# Substitutions in a minibinder against an ascorbate-specific IIB component

A methionine, flanked by charged side chains on a helix, marks the site examined here on the ascorbate-specific IIB component of the PTS system from Entomoplasmatales. The site also includes a glycine-rich turn leading into that helix and a neighboring leucine-bearing loop. All structures and binding effects described here were computed, and none was measured.

Target sequence: MKFVAVCGQGLGSSLIIEMSIRDILISMGRDDIEVEHTNLNSFNNGDPSIDAVICGIDLADSIDFENKIVLNNLLDKEEIEEKLSEFFKENAM

Starting 90-residue binder: GPPPRVVTPTFSREEMLRKLFGTFPNAEYDEEEGRYILDARGQEMVVDGELYRIRNLYAEIEPLPNDPNRYIIRLIIYLIPADAPDDAQQ

Modelled complex:
């Protein structure tokens, strides 16, 4: 299972988001989920290996992907955990 | 000014080389401050529902006390509002 953190430009901001998400997934007992990072220009919405995309509210409408986890604060561990928990419930994971 | 935002992932040596230094191949070590300078200036992040730009990004890297092949990385992130003027302060 693979999640991809997407930012608009560059790879530094998406790496920061990836790191935060990875730490939270581990704390939730989901170290089975791989997390990668990319920017919007490099994102491949047709990649069948991607199970969810994580992005800020600034990019939600720009990313054509069904399973999106949209964040208001990319550095807020409590929000990230809450949104990941909701995603797992809604998708029977 | 406002305090920086901090994220503290842990990596094996291999993960650190691949993910951190693979993303920032031109990272430079600041001997005086004891941290790496990572080039992410101008890249955007949403924080508290608002868009920000990275002004500075640093990494402090320390080995874990009980595992010499694993590291804790303190990513130190200075943000300015995305609509702020591009000033000379670095």
């Amino acid at each position: 299972m693979k999640f991809v953190a997407v930012c608009g430009q560059g790879l530094g901001s998406s790496l920061i988001i990836e790191m935060s998400i990875r730490d939270i997934l581990i704390s939730m007992g989901r170290d089975d989920i791989e997390v990668e990072h990319t920017n919007l220009n490099s994102f491949n919405n047709g990649d069948p290996s991607i199970d969810a995309v994580i992005c800020g509210i600034d990019l939600a409408d720009s990313i054509d992907f069904e399973n999106k986890i949209v964040l208001n604060n990319l550095l807020d561990k409590e929000e990230i955990e809450e949104k990941l928990s909701e995603f797992f419930k809604e998708n029977a994971m | 000014g406002p305090p920086p935002r901090v994220v503290t992932p842990t990596f094996s040596r291999e993960e650190m080389l691949r993910k951190l230094f693979g993303t920032f191949p031109n990272a430079e070590y600041d001997e005086e401050e004891g941290r790496y300078i990572l080039d992410a200036r101008g890249q955007e992040m949403v924080v508290d529902g608002e868009l920000y730009r990275i002004r500075n990004l640093y990494a402090e890297i320390e080995p874990l006390p009980n595992d010499p092949n694993r590291y804790i990385i303190r990513l130190i992130i200075y943000l300015i509002p995305a609509d702020a003027p591009d000033d000379a302060q670095q």

Each mutant was made from, and compared with, the best design so far, called the incumbent.

## Mutant 1

The binder received lysine in place of Phe11, a first-strand residue that lay against target Met19 and Arg22. Under this substitution, predicted affinity fell sharply, and the starting design remained the incumbent. No reliable bound arrangement emerged. Lysine probably covered the methionine poorly while bringing positive charge near the arginine.

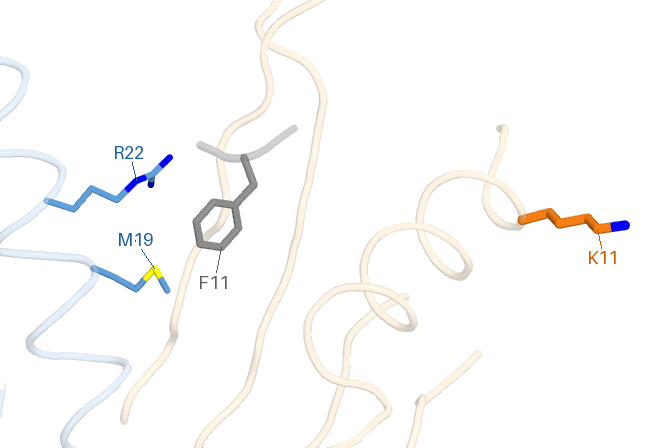
Lysine in place of Phe11, overlaid on the earlier pose near target Met19 and Arg22, with the old side chain gray, the new one orange and target residues blue. Dashes in these pictures mark polar contacts in a single prediction; a bond that most other predictions lack is treated as absent in the text.

## Mutant 2

Glutamine in place of binder Arg5, which touched target Leu75, accompanied tyrosine in place of Phe11, the partner of target Met19 and Arg22. The change seemed to help predicted binding, and this mutant became the incumbent. Both new residues kept the old partners, and the binder's own Leu75 reached target Met19. An aromatic ring at position 11 appeared compatible with the site, but neither substitution could be credited separately.

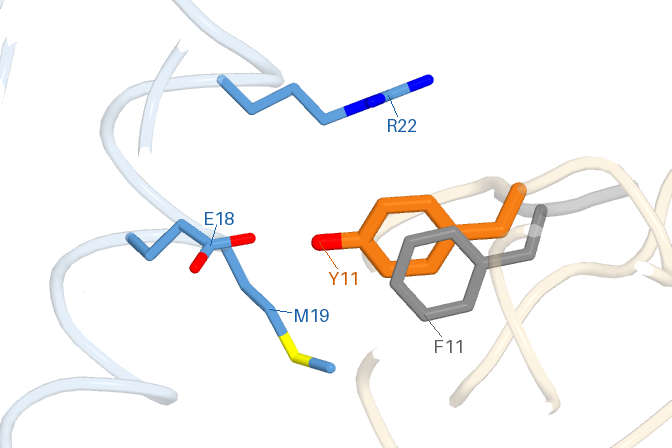
Tyrosine in place of Phe11, with target Glu18, Met19 and Arg22.

## Mutant 3

Histidine was introduced in place of binder Ala40, a loop residue that grazed target Gly12. The effect on modelled binding was detrimental, and the mutant was discarded. Histidine found no lasting partner, binder Val46 lost target Asn72, and binder Asp48 approached the like-charged target Asp76. The larger side chain may have shifted the fit indirectly.

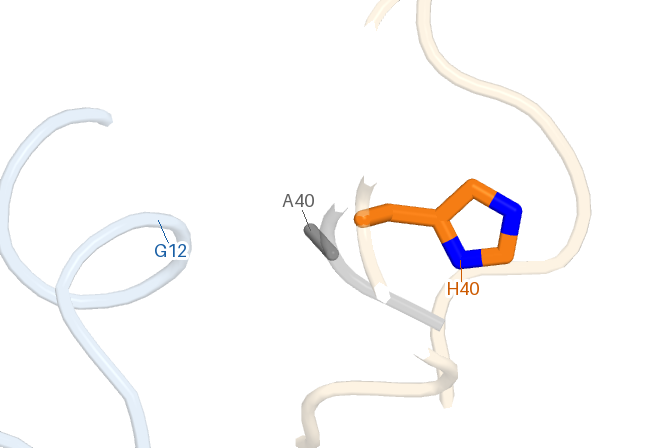
Histidine in place of Ala40, with target Gly12.

## Mutant 4

This mutant carried glutamate in place of binder Thr10, which skimmed target Arg22 and Asp23, and serine in place of Gln43, which touched target Gly10 and hydrogen-bonded to the backbone of Gly12 and Ser13. The pair weakened predicted binding and was not kept. Glutamate made no persistent contact, and binder Pro9 and Tyr11 left target Met19. Serine only brushed the glycine-rich turn, probably being too short to bond there, although its share of the loss was unresolved.

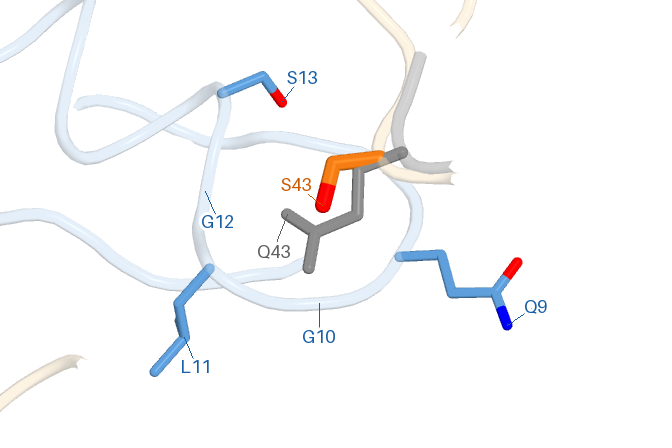
Serine in place of Gln43, with target Gln9 through Ser13.

## Mutant 5

Glutamate in place of Gln43 altered the binder's fourth strand where it bonded to target Gly12 and Ser13. Under this substitution, computed affinity rose, giving a new incumbent. Glutamate retained those backbone bonds and added bonds to the target's Leu11 backbone and Ser13 side chain. These residues begin a helix, where free backbone NH groups and partial positive charge plausibly suited a carboxylate better than a neutral amide.

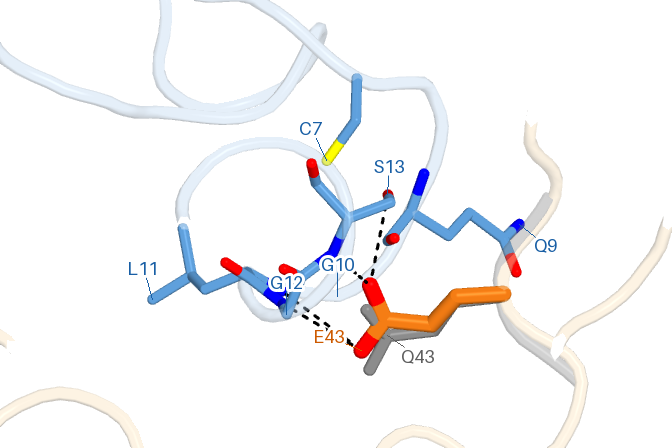
Glutamate in place of Gln43, with target Cys7 and Gln9 through Ser13.

## Mutant 6

The binder received phenylalanine in place of Tyr58, a fifth-strand residue without a stable target partner. The change seemed to do essentially nothing to predicted binding, and the incumbent stood. Phenylalanine also stayed clear of the target, suggesting that the hydroxyl was dispensable.

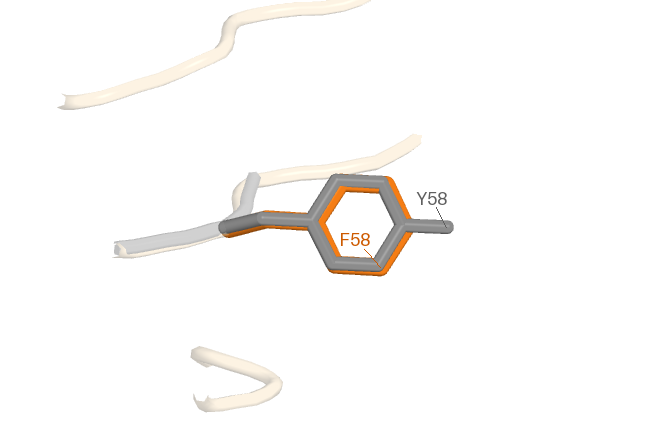
Phenylalanine in place of Tyr58, with no target residue close enough to draw.

## Mutant 7

The binder took leucine in place of Pro9, which touched target Met19, and phenylalanine in place of both Tyr11 and the noncontacting Tyr58. In the incumbent, Tyr11 lay against target Met19 and Arg22 and hydrogen-bonded to Glu18. The effect on predicted binding was favorable, and all three substitutions were carried forward.

Leu9 covered target Met19 and Ser20, Phe11 kept only Met19, and Phe58 remained uninvolved. Binder Val7 reached target Leu75, while the backbones of binder Thr8 and Thr10 bonded to target Lys77 and Asp23, respectively. Removing proline may have let the strand settle closer, but that substitution was not tested alone.

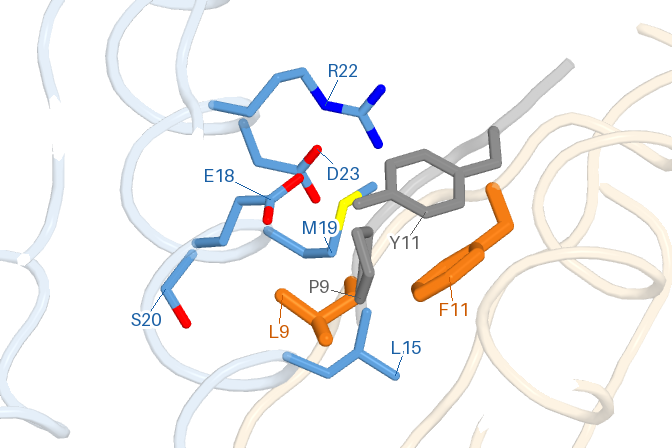
Phenylalanine in place of Tyr11 and leucine in place of Pro9, with target Leu15, Glu18, Met19, Ser20, Arg22 and Asp23.

## Mutant 8

This binder combined glutamine in place of Val7, leucine in place of Asp48 and lysine in place of Leu79. Val7 had rested on target Leu75, which Leu79 grazed, and Asp48 had bonded to target Asn72 and Asn73. The combination greatly weakened modelled binding and was discarded.

Gln7 bonded to target Ser20 and the Leu75 backbone, while Lys79 had no regular partner. Leu48 kept the backbone bond to target Asn72 but lost Asn73, and binder Thr10 lost its bond to target Arg22. The new polar contacts apparently did not compensate.

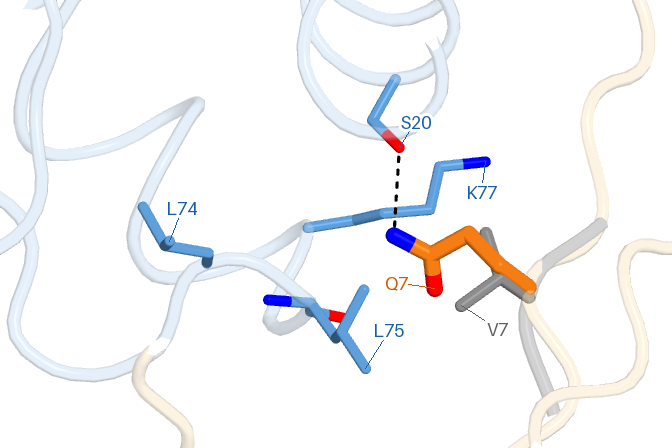
Glutamine in place of Val7, with target Ser20, Leu74, Leu75 and Lys77.

## Mutant 9

The binder received alanine in place of Val7, phenylalanine in place of Leu9 and valine in place of Glu43. The old residues had engaged the target's Leu75, its Met19 and Ser20, and its glycine-rich turn, respectively. Under these substitutions, predicted affinity dropped steeply, and the incumbent was retained. Phe9 added target Ile16, but Ala7 scarcely reached Ile16 or Leu75. Valine could not reproduce the glutamate's hydrogen bonds, a likely contributor to the decline.

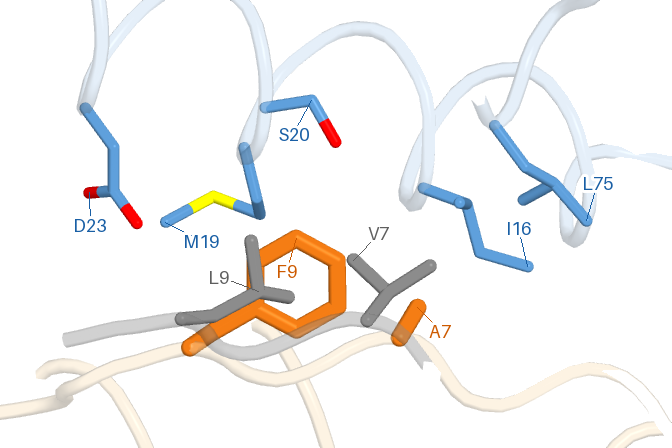
Phenylalanine in place of Leu9 and alanine in place of Val7, with target Ile16, Met19, Ser20, Asp23 and Leu75.

## Mutant 10

Arginine in place of binder Leu9, which covered target Met19 and Ser20, came with tyrosine in place of Lys19 and lysine in place of Glu44. Lys19 had touched target Leu15 and formed a salt bridge with Glu18, whereas Glu44 only brushed target Ser13. The change seemed to hurt predicted binding severely and was dropped.

Arg9 still touched target Met19 but sat near the positive Arg22. Tyr19 leaned on that arginine and lacked the salt bridge, while Lys44 remained peripheral. Repulsion and the lost ion pair may both have mattered.

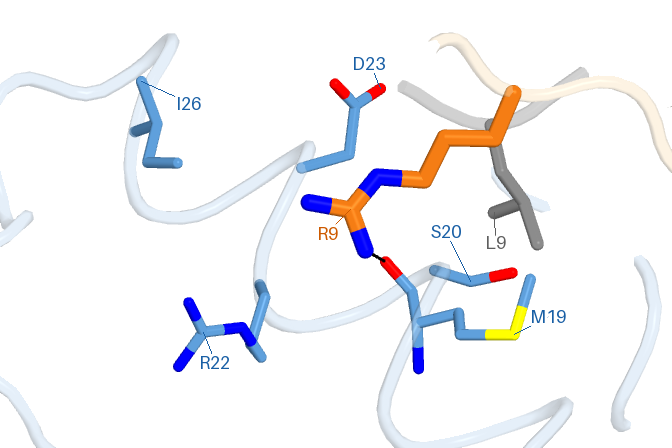
Arginine in place of Leu9, with target Met19, Ser20, Arg22, Asp23 and Ile26.

## Mutant 11

This binder carried asparagine in place of Glu15, isoleucine in place of Thr23 and arginine in place of Gly49. Glu15 had formed a salt bridge with target Arg22, Thr23 had touched target Leu11 and Leu15, and Gly49 had paired backbones with target Asn72. The effect on computed binding was detrimental, so the incumbent stayed.

Ile23 added target His37 and Arg49 added target Ile57, both keeping the earlier contacts. Asn15, however, disengaged, and the missing salt bridge may have outweighed the extra packing.

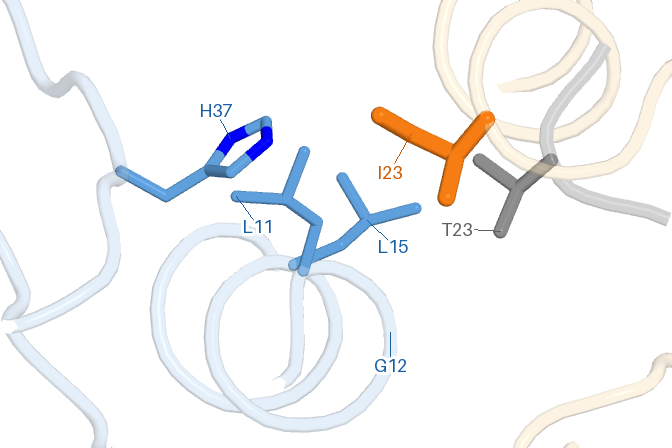
Isoleucine in place of Thr23, with target Leu11, Gly12, Leu15 and His37.

## Mutant 12

The binder's helix received histidine in place of Lys19, the partner of target Leu15 and Glu18, and valine in place of Leu20, which lightly touched target Leu15. The pair markedly weakened predicted binding and was not retained. Both new residues met target Met19, but the Glu18 salt bridge disappeared, as did the bond from binder Thr10 to target Arg22. Histidine, shorter and mostly uncharged, was probably a poor partner for the glutamate.

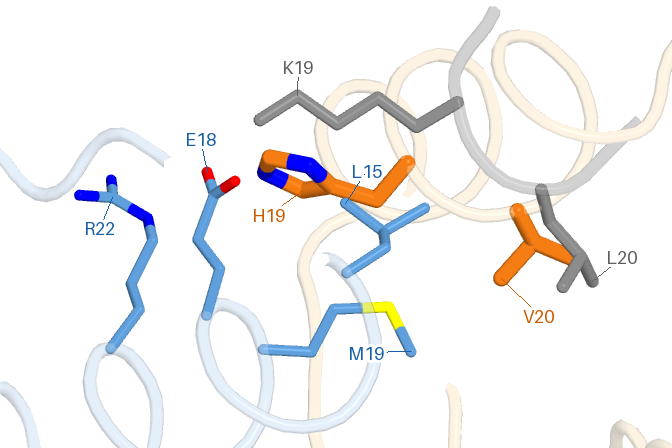
Histidine in place of Lys19 and valine in place of Leu20, with target Leu15, Glu18, Met19 and Arg22.

## Mutant 13

Histidine in place of binder Glu43, which bonded to the glycine-rich turn, accompanied alanine in place of Leu57 and tyrosine in place of Ile77. The latter residues had rested on target Ile16 and Leu75, respectively. Under these substitutions, modelled affinity went far down, and the mutant was discarded.

His43 bonded to the backbone of target Leu11 and Gly12 but not to Ser13. Ala57 lost contact, and Tyr77 lay on target Ile16 instead of Leu75. Losing the carboxylate and rearranging the nonpolar packing were both plausible causes.

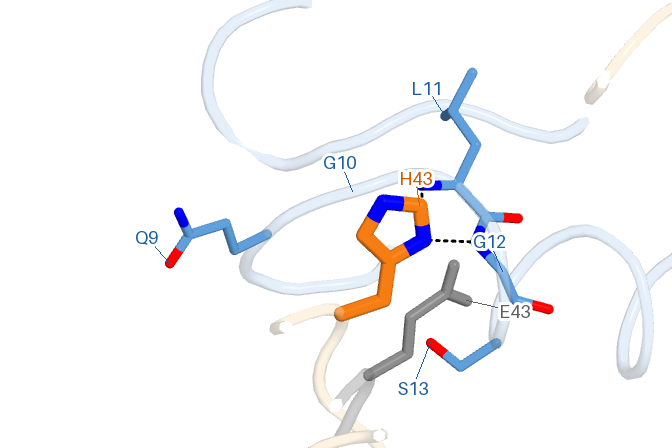
Histidine in place of Glu43, with target Gln9 through Ser13.

## Mutant 14

The binder took leucine in place of Arg55, which had no consistent target contact. The change seemed to make little difference to predicted binding and was not adopted. Leucine likewise found no partner, suggesting a position outside the interface.

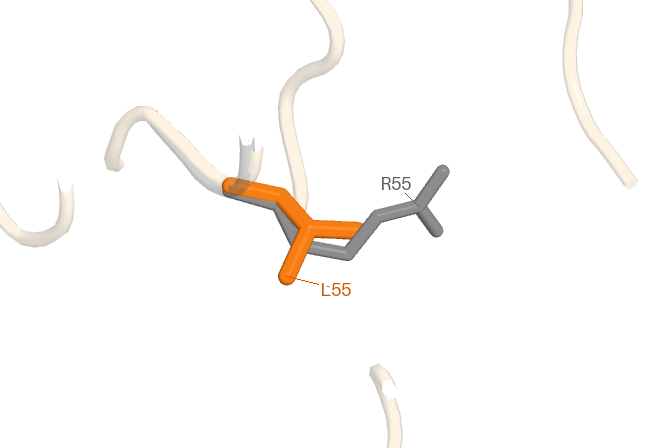
Leucine in place of Arg55, with no target residue within drawing range.

## Mutant 15

Valine in place of binder Leu79 shortened a side chain that grazed target Leu75. The effect on computed binding was about neutral, and the incumbent stood. Valine fell out of contact, and binder Val47 lost target Asn73, so both contacts were probably marginal.

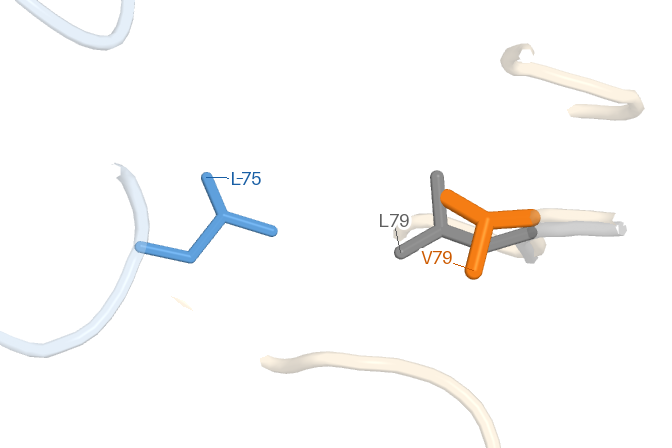
Valine in place of Leu79, with target Leu75.

## Mutant 16

Lysine in place of binder Glu32 was combined with leucine in place of Arg55, neither old residue having a steady target partner. The pair left predicted binding much as it was and was not kept. Neither new residue engaged the target, which probably explained why the altered charges mattered little.

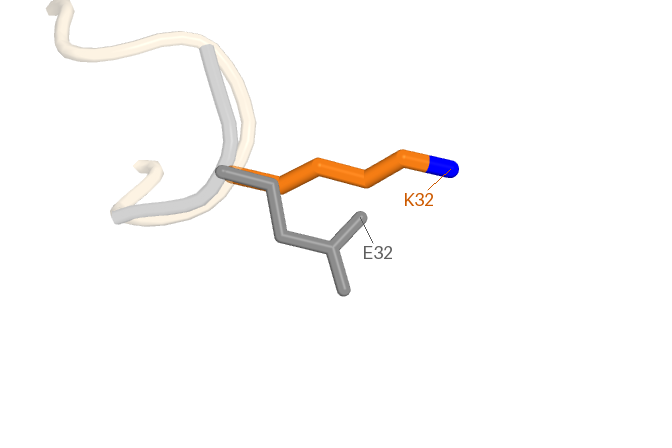
Lysine in place of Glu32, with no target residue near enough to show.

## Mutant 17

The binder received tyrosine in place of Val7, asparagine in place of Phe11 and methionine in place of Ile77. Val7 and Ile77 had touched target Leu75, and Phe11 had covered target Met19. Under these substitutions, predicted affinity fell substantially, and the incumbent remained.

Tyr7 met target Ile16, Ser20 and Lys77, and Met77 spanned target Ile16 and Leu75. Asn11 lost contact, and binder Thr10 no longer bonded to target Arg22 or Asp23. As in mutant 1, losing the ring at position 11 was a likely factor, though here it was not isolated.

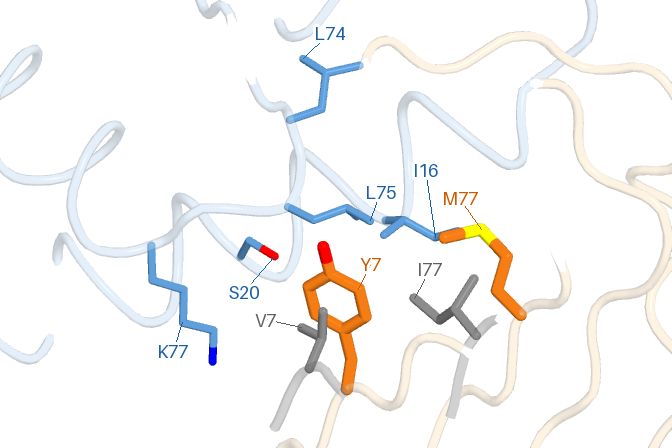
Tyrosine in place of Val7 and methionine in place of Ile77, with target Ile16, Ser20, Leu74, Leu75 and Lys77.

## The resulting design

Mutant 7 was the best overall, with a confidently modelled interface and far better predicted binding than the start. It carried glutamine in place of Arg5, leucine in place of Pro9, glutamate in place of Gln43 and phenylalanine in place of Tyr58.

Final sequence: GPPPQVVTLTFSREEMLRKLFGTFPNAEYDEEEGRYILDARGEEMVVDGELYRIRNLFAEIEPLPNDPNRYIIRLIIYLIPADAPDDAQQ

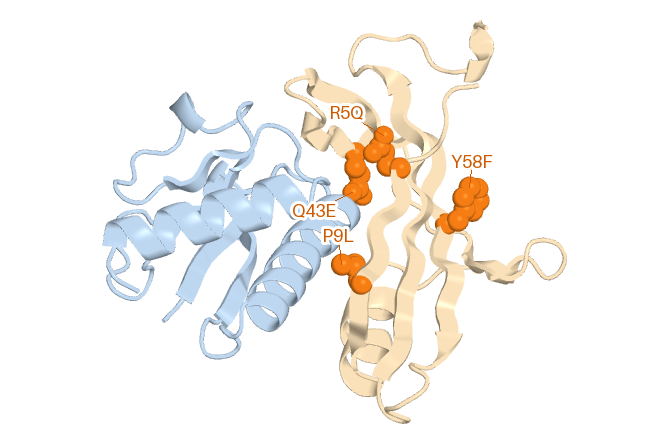
The final complex, with the target pale blue, the binder pale orange and side chains differing from the start as orange spheres.

## What the predictions favor

The clearest preferences were for glutamate at binder position 43, facing target Gly10 through Ser13, and an aromatic ring at position 11, against target Met19. Combined substitutions gave less direct support for leucine at position 9, also on that methionine, and for binder Glu15 and Lys19, paired with target Arg22 and Glu18.

The favored design covered target Ile16 and Leu75 with nonpolar side chains, including binder Val7, Met45, Leu57 and Ile77. Its Val46, Asp48 and Gly49 paired backbones with target Leu74 and Asn72, and its Thr10 backbone bonded to target Arg22 and Asp23. Binder positions 32, 55, 58 and 79 tolerated the substitutions in the neutral mutants.

The predictions argued against lysine at binder position 11 and histidine at position 40. Less directly, they disfavored positive charge at position 9, short or uncharged residues at position 43, and giving up either salt bridge for additional packing.